Tuning a nanobody against a Bacteroidota outer membrane protein

The target is an outer membrane protein beta-barrel domain-containing protein from Bacteroidota.

Target sequence: MYKKLLFLAFTIFFVANSYSQLNVSYHQSNLPFIGVGYDINQRLTPELRLGTDQFISDMSLEAVLTYKFIKKEDYDFYGGLGYRVNAFEGLVAPVGLNFYPFNEKKFGFHIEAAPILLDADILRGSFGIHYRFL

Starting nanobody, numbered sequentially along its chain: EVQLVESGGGTVQPGGSLRLSCEVSGTVSRSATSGWDRQAPGKQRELVATINSLDITFYADSVKGRFAISRDKDKNTVYLEMNNLKPEDTAVYYCDVRNHRKGSDYRYTSWGQGTQVTVSS

Predicted complex (target, then binder):
């Protein structure tokens, strides 16, 4: 038992030290999702997104790469490109805003519009919360 | 606008095998999920198996290891291979497709009329 606890504690420690560039988000939407991203040079962010509006076999996975073309202390604007598989499949082109109204600038809000092209052919609008592990 | 026709049902003895087929006609999204449900007399409809657009499959615990769902995209047909059948597998089996229209975020499910499977000695 204690060996499993030691392994778990060691894993948590390594993950915690790797989180410095991670961000997590929730997007409320007609196609809601959660996201985990990794900030490269404070501008380029690969992100994995998991659809939360469906269960098991209908869950969608989406991978996007976003770039912050305007970046300020309190907000940034980003655009990107990616692909969504499973339900509502297609090429995703997100454009959005992150806003950080508090002193720490870790917790924030976002608004995003993302056309999903090819198969789904819809516009996804979302808003929600965003947290950066600075 | 999506039509589903099930076939392959019948009566078999315990331990027997059946292969159900579901021919799908009409416009189906590339991202649609197909599946099989069943309803025994006096019981609620239950999920049996699904196969999504990535060919990832899911099974109810009661049929895992005995049933196999598959799809032939060229024939627009979904199959359910049922092996080692038991009396408790007796039910009407329904094919379903969970779909959406291009340009819409509305989802819908289309069902077939069902095919009877009876397992008795």
């Amino acid at each position: 038992m204690y060996k499993k606890l030691l392994f778990l504690a060691f894993t948590i420690f390594f993950v915690a030290n790797s989180y410095s560039q991670l961000n997590v988000s929730y997007h409320q939407s007609n196609l809601p999702f959660i996201g985990v991203g990794y900030d490269i040079n404070q501008r380029l962010t690969p992100e994995l997104r998991l659809g939360t509006d469906q269960f098991i076999s209908d869950m969608s996975l989406e991978a996007v790469l976003t770039y912050k073309f305007i970046k300020k202390e309190d907000y940034d604007f980003y655009g990107g490109l990616g692909y969504r598989v499973n339900a509502f499949e297609g090429l995703v082109a997100p454009v959005g805003l992150n806003f950080y109204p508090f002193n720490e600038k870790k917790f924030g809000f976002h608004i995003e519009a993302a056309p999903i092209l090819l198969d789904a052919d819809i516009l996804r609008g979302s808003f929600g919360i965003h947290y950066r592990f600075l | 606008e999506v039509q589903l026709v099930e076939s392959g049902g019948g009566t078999v003895q315990p331990g027997g095998s059946l292969r159900l087929s579901c021919e799908v006609s009409g416009t189906v999204s590339r991202s649609a999920t197909s599946g099989w449900d069943r309803q025994a007399p006096g019981k609620q409809r239950e999920l049996v198996a699904t196969i999504n657009s990535l060919d990832i499959t899911f099974y109810a615990d009661s049929v895992k290891g005995r049933f196999a769902i598959s799809r032939d995209k060229d024939k627009n047909t979904v199959y359910l291979e049922m092996n080692n059948l038991k009396p408790e597998d007796t039910a009407v089996y329904y094919c379903d497709v969970r779909n959406h229209r291009k340009g819409s975020d509305y989802r819908y499910t289309s069902w077939g009329q069902g095919t009877q499977v009876t397992v008795s000695s």

All structures and outcomes here are predictions from a model, and none has been checked by experiment.

What happens when the starting nanobody, our first working design, takes Arg30→Lys in CDR1? The mutation is predicted to be harmless, with essentially no change in rank. The arginine forms a salt bridge with the target's Glu89, whereas the lysine uses its backbone to hydrogen-bond with the target's Asp119. One contact may offset the other, and the working design stays as it is.

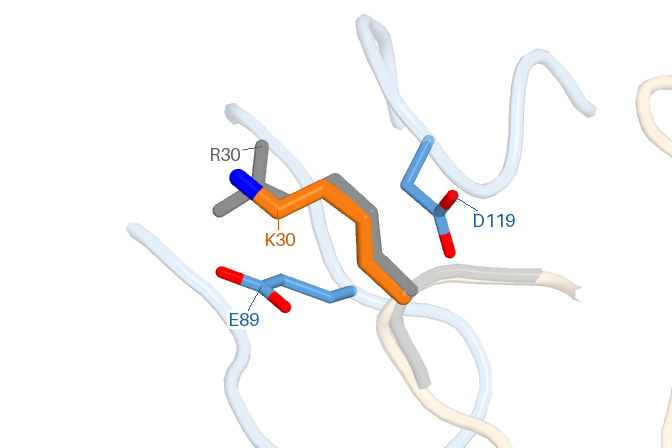
Arg30→Lys near Glu89 and Asp119, with the old side chain in gray, the new one in orange and these target residues in blue. Each close-up shows one of several predicted models, with close polar atoms joined by dashes; a bond that most other predictions lack is treated as absent in the text.

How does Ser53→Asn in CDR2 fare? This mutant ranks lower and is set aside. The serine hydrogen-bonds to the target's Asn86. Asparagine can make such bonds too, but the mutant cannot be placed reliably on the target, so its contacts offer no explanation.

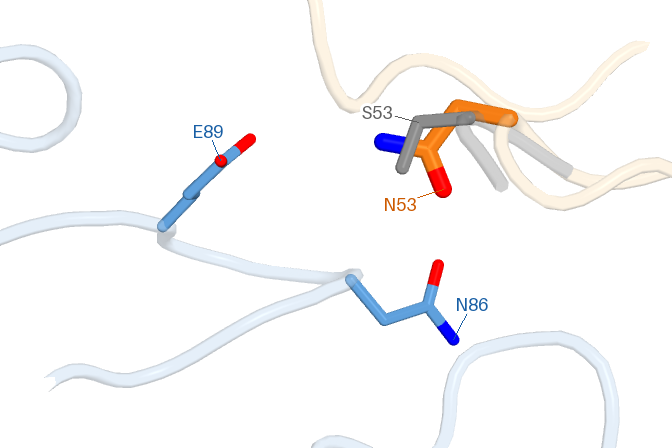
Ser53→Asn beside the target's Asn86 and Glu89.

What if Ser53→Asn comes with Asp105→Pro and Arg107→Lys in CDR3? The combination is computed to be unfavorable. In the working design, Asp105 hydrogen-bonds to the target's Asn30, while Arg107 forms a salt bridge with the target's Asp53 and lies against its Gln54 and Phe88, close to the like charge of its Arg84. The mutant's own contacts are uncertain, and since Ser53→Asn lowers the rank by itself, the CDR3 mutations cannot be judged here.

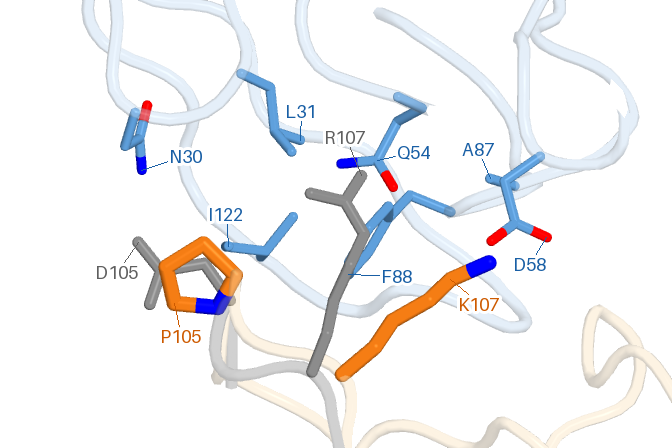
Arg107→Lys and Asp105→Pro among target residues including Asn30, Gln54, Asp58 and Phe88.

What does Thr33→Tyr do in CDR1? It is predicted to be harmful. Threonine's hydroxyl hydrogen-bonds to Asp58, in a helical stretch of the target. Tyrosine carries its hydroxyl much farther out, on a bulky ring, and may be unable to keep that bond, although the modelled complex is too uncertain to confirm this.

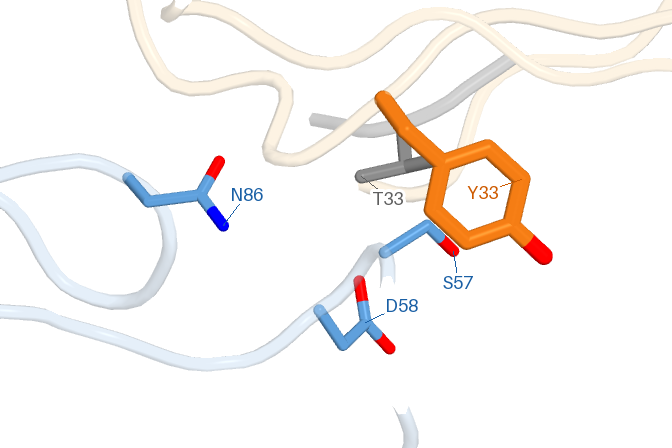
Thr33→Tyr with the target's Ser57, Asp58 and Asn86.

Where does a mutant with Ser29→Thr in CDR1 and Leu54→Val in CDR2 land? It ranks lower than the working design. The binder's Ser29 hydrogen-bonds to the target's Asp119, and Leu54 makes a hydrophobic contact with the target's Val85. Both replacements branch next to the backbone, and valine has less reach than leucine. Either mutation could disturb the fit, but no dependable structure emerges to tell them apart.

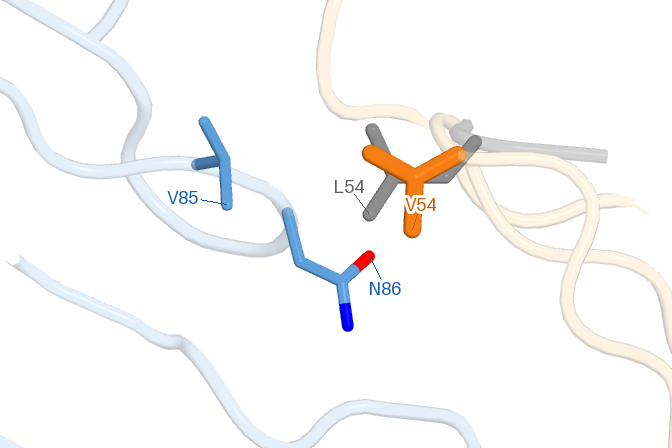
Leu54→Val next to the target's Val85 and Asn86.

How do Arg30→Lys and Ser53→Asn behave together? The pair is computed to be unfavorable. It replaces the side chains that engage the target's Glu89 and Asn86, and where the new ones settle is unclear. The result agrees with the single mutants, in which the lysine is neutral and the asparagine costly.

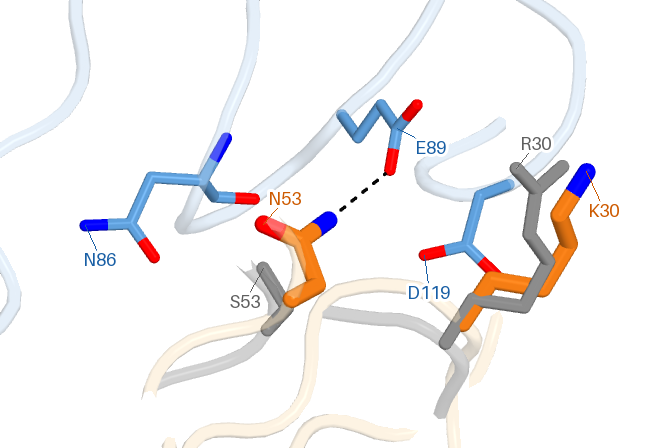
Arg30→Lys and Ser53→Asn with the target's Asn86, Glu89 and Asp119.

What comes of Ser29→Tyr and Ser31→Thr in CDR1, plus Asn52→Tyr in CDR2? This mutant ranks far lower. Both original serines hydrogen-bond to the target's Asp119, and Ser31 also rests against the target's Ala87. The binder's Asn52 bonds to the backbone of the target's Ser57 and touches its Asn86. Enlarging three small polar residues plausibly crowds these contacts, though without a trustworthy placement no single mutation can be blamed.

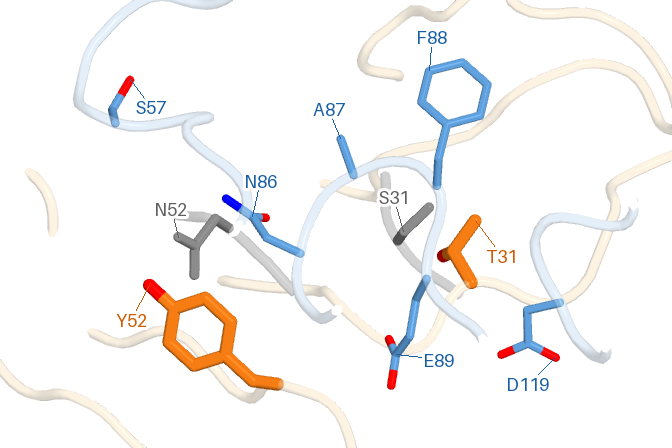
Ser31→Thr and Asn52→Tyr amid target residues including Ser57, Asn86, Ala87 and Asp119.

What is the effect of Thr33→Ile in CDR1? The prediction is that it is harmful. Isoleucine keeps threonine's branched shape but has no hydroxyl to offer the target's Asp58. The mutant's position on the target is unresolved, so the lost hydrogen bond is only a likely cause, but it would account for the tyrosine result too.

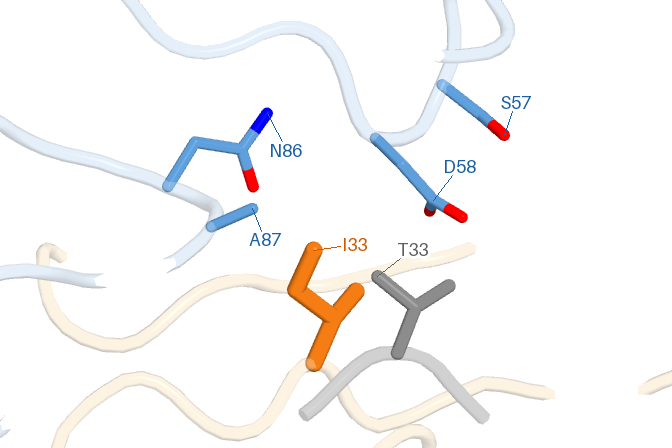
Thr33→Ile near the target's Ser57, Asp58, Asn86 and Ala87.

How about Thr50→Ile in CDR2 with His100→Gly in CDR3? Together they rank lower. The binder's Thr50 only grazes the target's Ser57, while His100 leans on the ring of the target's Phe88. Glycine removes that side chain and makes a loop more flexible, which could explain the drop, but the mutations are not separated and the new interface cannot be modelled with confidence.

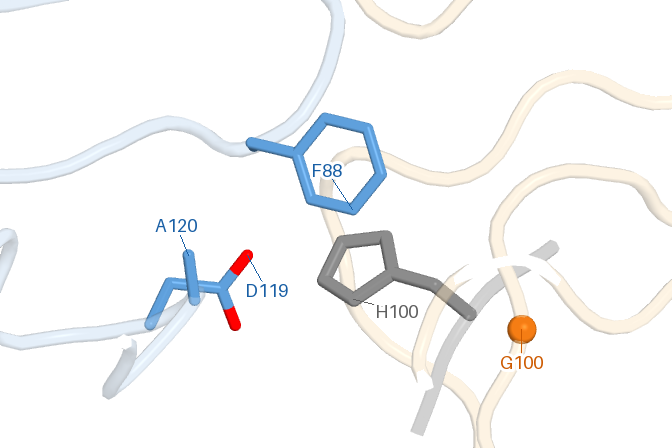
His100→Gly beside the target's Phe88, Asp119 and Ala120.

What follows from Thr33→Val in CDR1 and Phe58→Ile in CDR2? The mutant is computed to be unfavorable, so the starting sequence remains the working design. The binder's Phe58 makes only glancing contact with the target's Ile56. Valine is nearly threonine's size but cannot hydrogen-bond to the target's Asp58. This again suggests a need for the hydroxyl, with the cautions that the complex is poorly defined and the second mutation may contribute.

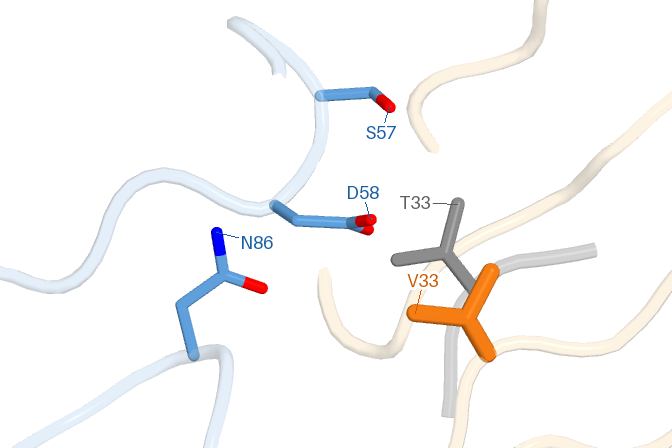
Thr33→Val with the target's Ser57, Asp58 and Asn86.

What happens with Ser29→Lys and Arg30→Lys in CDR1, joined by Asp105→Pro in CDR3? The set is predicted to be helpful, and it becomes the working design. Where Ser29 had a hydrogen bond to the target's Asp119, Lys29 bonds to that residue's backbone and lies against it. Lys30 gives up arginine's salt bridge to the target's Glu89 and also settles against Asp119, bonding through its own backbone. Pro105 trades a hydrogen bond to the target's Asn30 for close contact with its Asn30, Leu31 and Ile122.

Elsewhere, the binder's Ser31 and Asn52 gain hydrogen bonds to the target's Asp119 and Asn86, respectively. The binder's Gly103 loses its backbone bond to the target's Ala120, and Arg107 leaves the target's Asp53 and Gln54. Lysines plausibly suit the acidic loop, and proline's nonpolar ring the hydrophobic patch, but the credit belongs to the group.

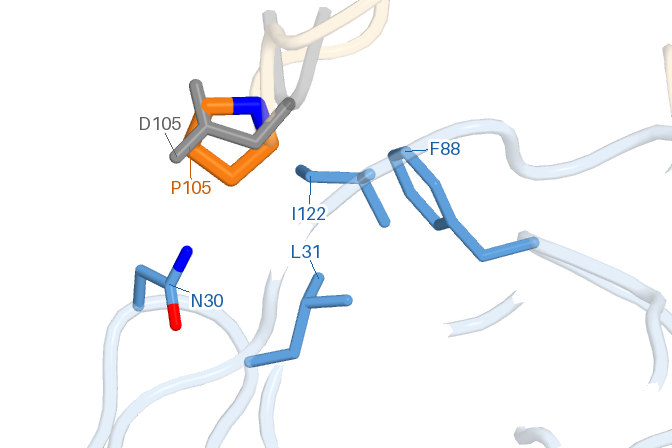
Asp105→Pro among the target's Asn30, Leu31, Phe88 and Ile122.

How does this working design respond to Asn52→Ser in CDR2 and Arg107→Tyr in CDR3? The mutant ranks lower and is not kept. Ser52 preserves the hydrogen bonds to the target's Ser57 backbone and Asn86, but no longer fits snugly against the latter. Tyr107 still touches the target's Phe88, yet lacks the salt bridge that Arg107 now makes with the target's Asp58. Pro105 also slips off the target's Ile122. These losses seem to outweigh new contacts from the binder's Thr50 and Ile56 to the target's Ser57.

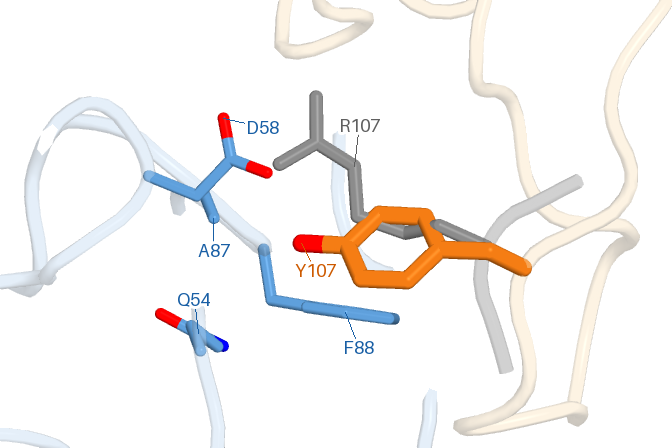
Arg107→Tyr near the target's Gln54, Asp58, Ala87 and Phe88.

What of the neighboring CDR3 mutations Tyr106→Ala and Arg107→Asn? They are computed to be strongly unfavorable. Position 106 merely brushes the target's Phe88, before and after. Asn107 stays against that ring but loses the salt bridge to the target's Asp58, and the binder's Thr33 sits less closely against that aspartate. Gains elsewhere, including a salt bridge from Lys102 to the target's Asp121, do not make up the difference. The missing charge at 107 is again a suspect, although Tyr106 might also support the loop's shape.

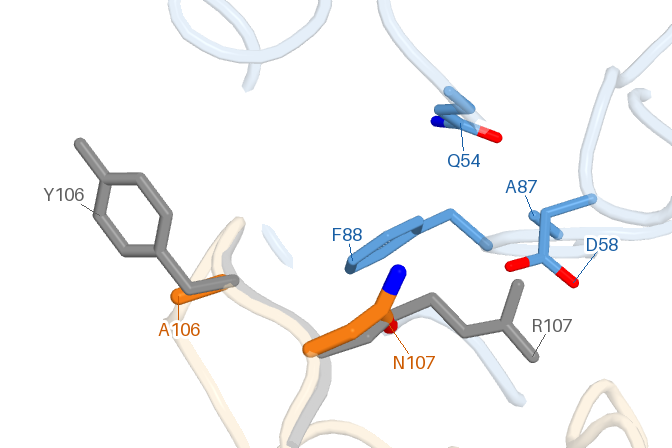
Arg107→Asn and Tyr106→Ala with the target's Gln54, Asp58, Ala87 and Phe88.

What does Ser53→Asn in CDR2 do to the working design? It ranks higher and is carried forward. Here Ser53 hardly reaches the target's Asn86, whereas the longer asparagine lies against it, hydrogen-bonds to its backbone and also bonds to the target's Glu89. The same mutation is predicted to be harmful in the starting design, where serine has a hydrogen bond to lose and Arg30 already engages Glu89. Those differences may explain the reversal, and they show why a mutation can deserve another try once its surroundings change.

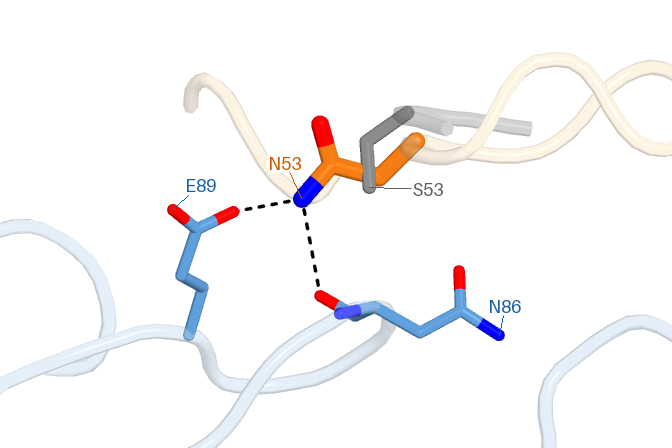
Ser53→Asn alongside the target's Asn86 and Glu89.

How do Ser104→Arg and Arg107→Lys in CDR3 turn out? The pair is computed to be favorable and joins the working design. Lys107 keeps both the salt bridge to the target's Asp58 and the contact with its Phe88. Arg104, like the serine, only skims the target's Phe88 and Ile122, so the direct contacts do not explain the gain. Added positive charge or a small shift in the fit may matter: the binder's Phe58 now meets the target's Ile56 and Ser57, and Arg98 meets the target's Phe55, while the binder's Thr33 and Pro105 lose some packing.

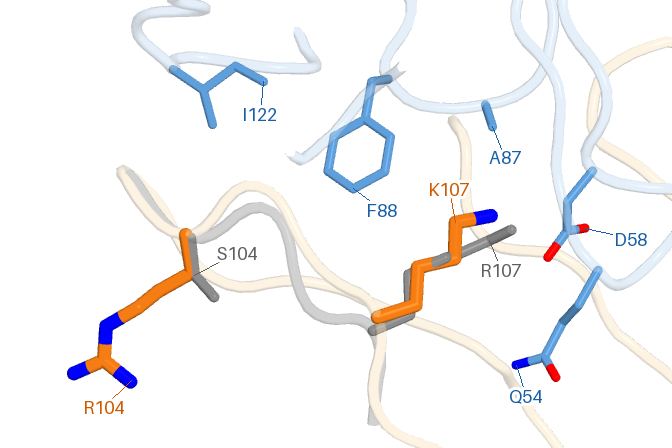
Arg107→Lys and Ser104→Arg among target residues including Asp58, Phe88 and Ile122.

What results from Lys30→Arg in CDR1 with Pro105→Val and Lys107→Arg in CDR3? This mutant is predicted to be very harmful and is dropped. In the working design, Lys30 now forms a salt bridge with the target's Glu89 as well as contacting its Asp119. Pro105 rests on the target's Asn30 and Leu31, and Lys107 links the target's Asp58 and Phe88. The mutations preserve charge, so side-chain shape or the loss of proline's rigidity may be responsible, but no reliable complex is available to show which.

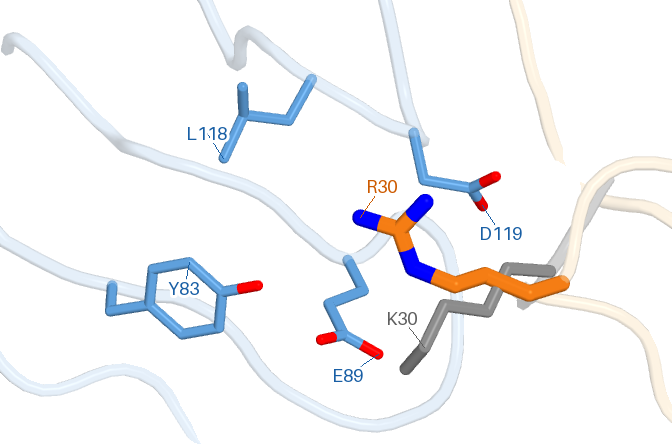
Lys30→Arg, with the mutant laid onto the working design's pose, near the target's Tyr83, Glu89, Leu118 and Asp119.

The best design overall carries Ser29→Lys, Arg30→Lys, Ser53→Asn, Ser104→Arg, Asp105→Pro and Arg107→Lys. It ranks far higher than the start, and its interface is predicted with confidence.

Final sequence: EVQLVESGGGTVQPGGSLRLSCEVSGTVKKSATSGWDRQAPGKQRELVATINNLDITFYADSVKGRFAISRDKDKNTVYLEMNNLKPEDTAVYYCDVRNHRKGRPYKYTSWGQGTQVTVSS

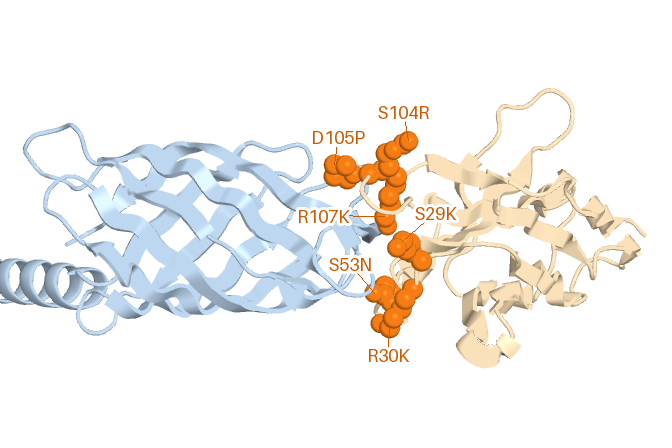
The whole final complex, with the target in pale blue, the binder in pale orange and the side chains that differ from the start as orange spheres.

The predictions favor a binder that meets this target's acidic residues with positive charges and well-placed hydrogen bonds. The target's Asp58 takes salt bridges from Arg98 and Lys107 and a hydrogen bond from the small hydroxyl-bearing Thr33. Its Asp119 is held by the binder's Lys29, Lys30 and Ser31, its Glu89 by Lys30 and Asn53, and its Asp121 by Lys102 and the backbone of Gly103. Around the target's Asn86, amide side chains at binder positions 52 and 53 are favored, although Asn53 helps only after positions 29, 30 and 105 have changed.

Nonpolar contacts complete the modelled interface: Leu54 against the target's Val85, Phe58 against its Ile56, His100 and Lys107 against its Phe88, and Pro105 against its Asn30 and Leu31. The predictions argue against putting an aromatic or purely hydrophobic residue in place of Thr33. On the less direct evidence of combined mutations, they also discourage removing the positive charge at 107, enlarging positions 31 and 52, shortening Leu54, stripping the side chain from His100 or replacing Pro105.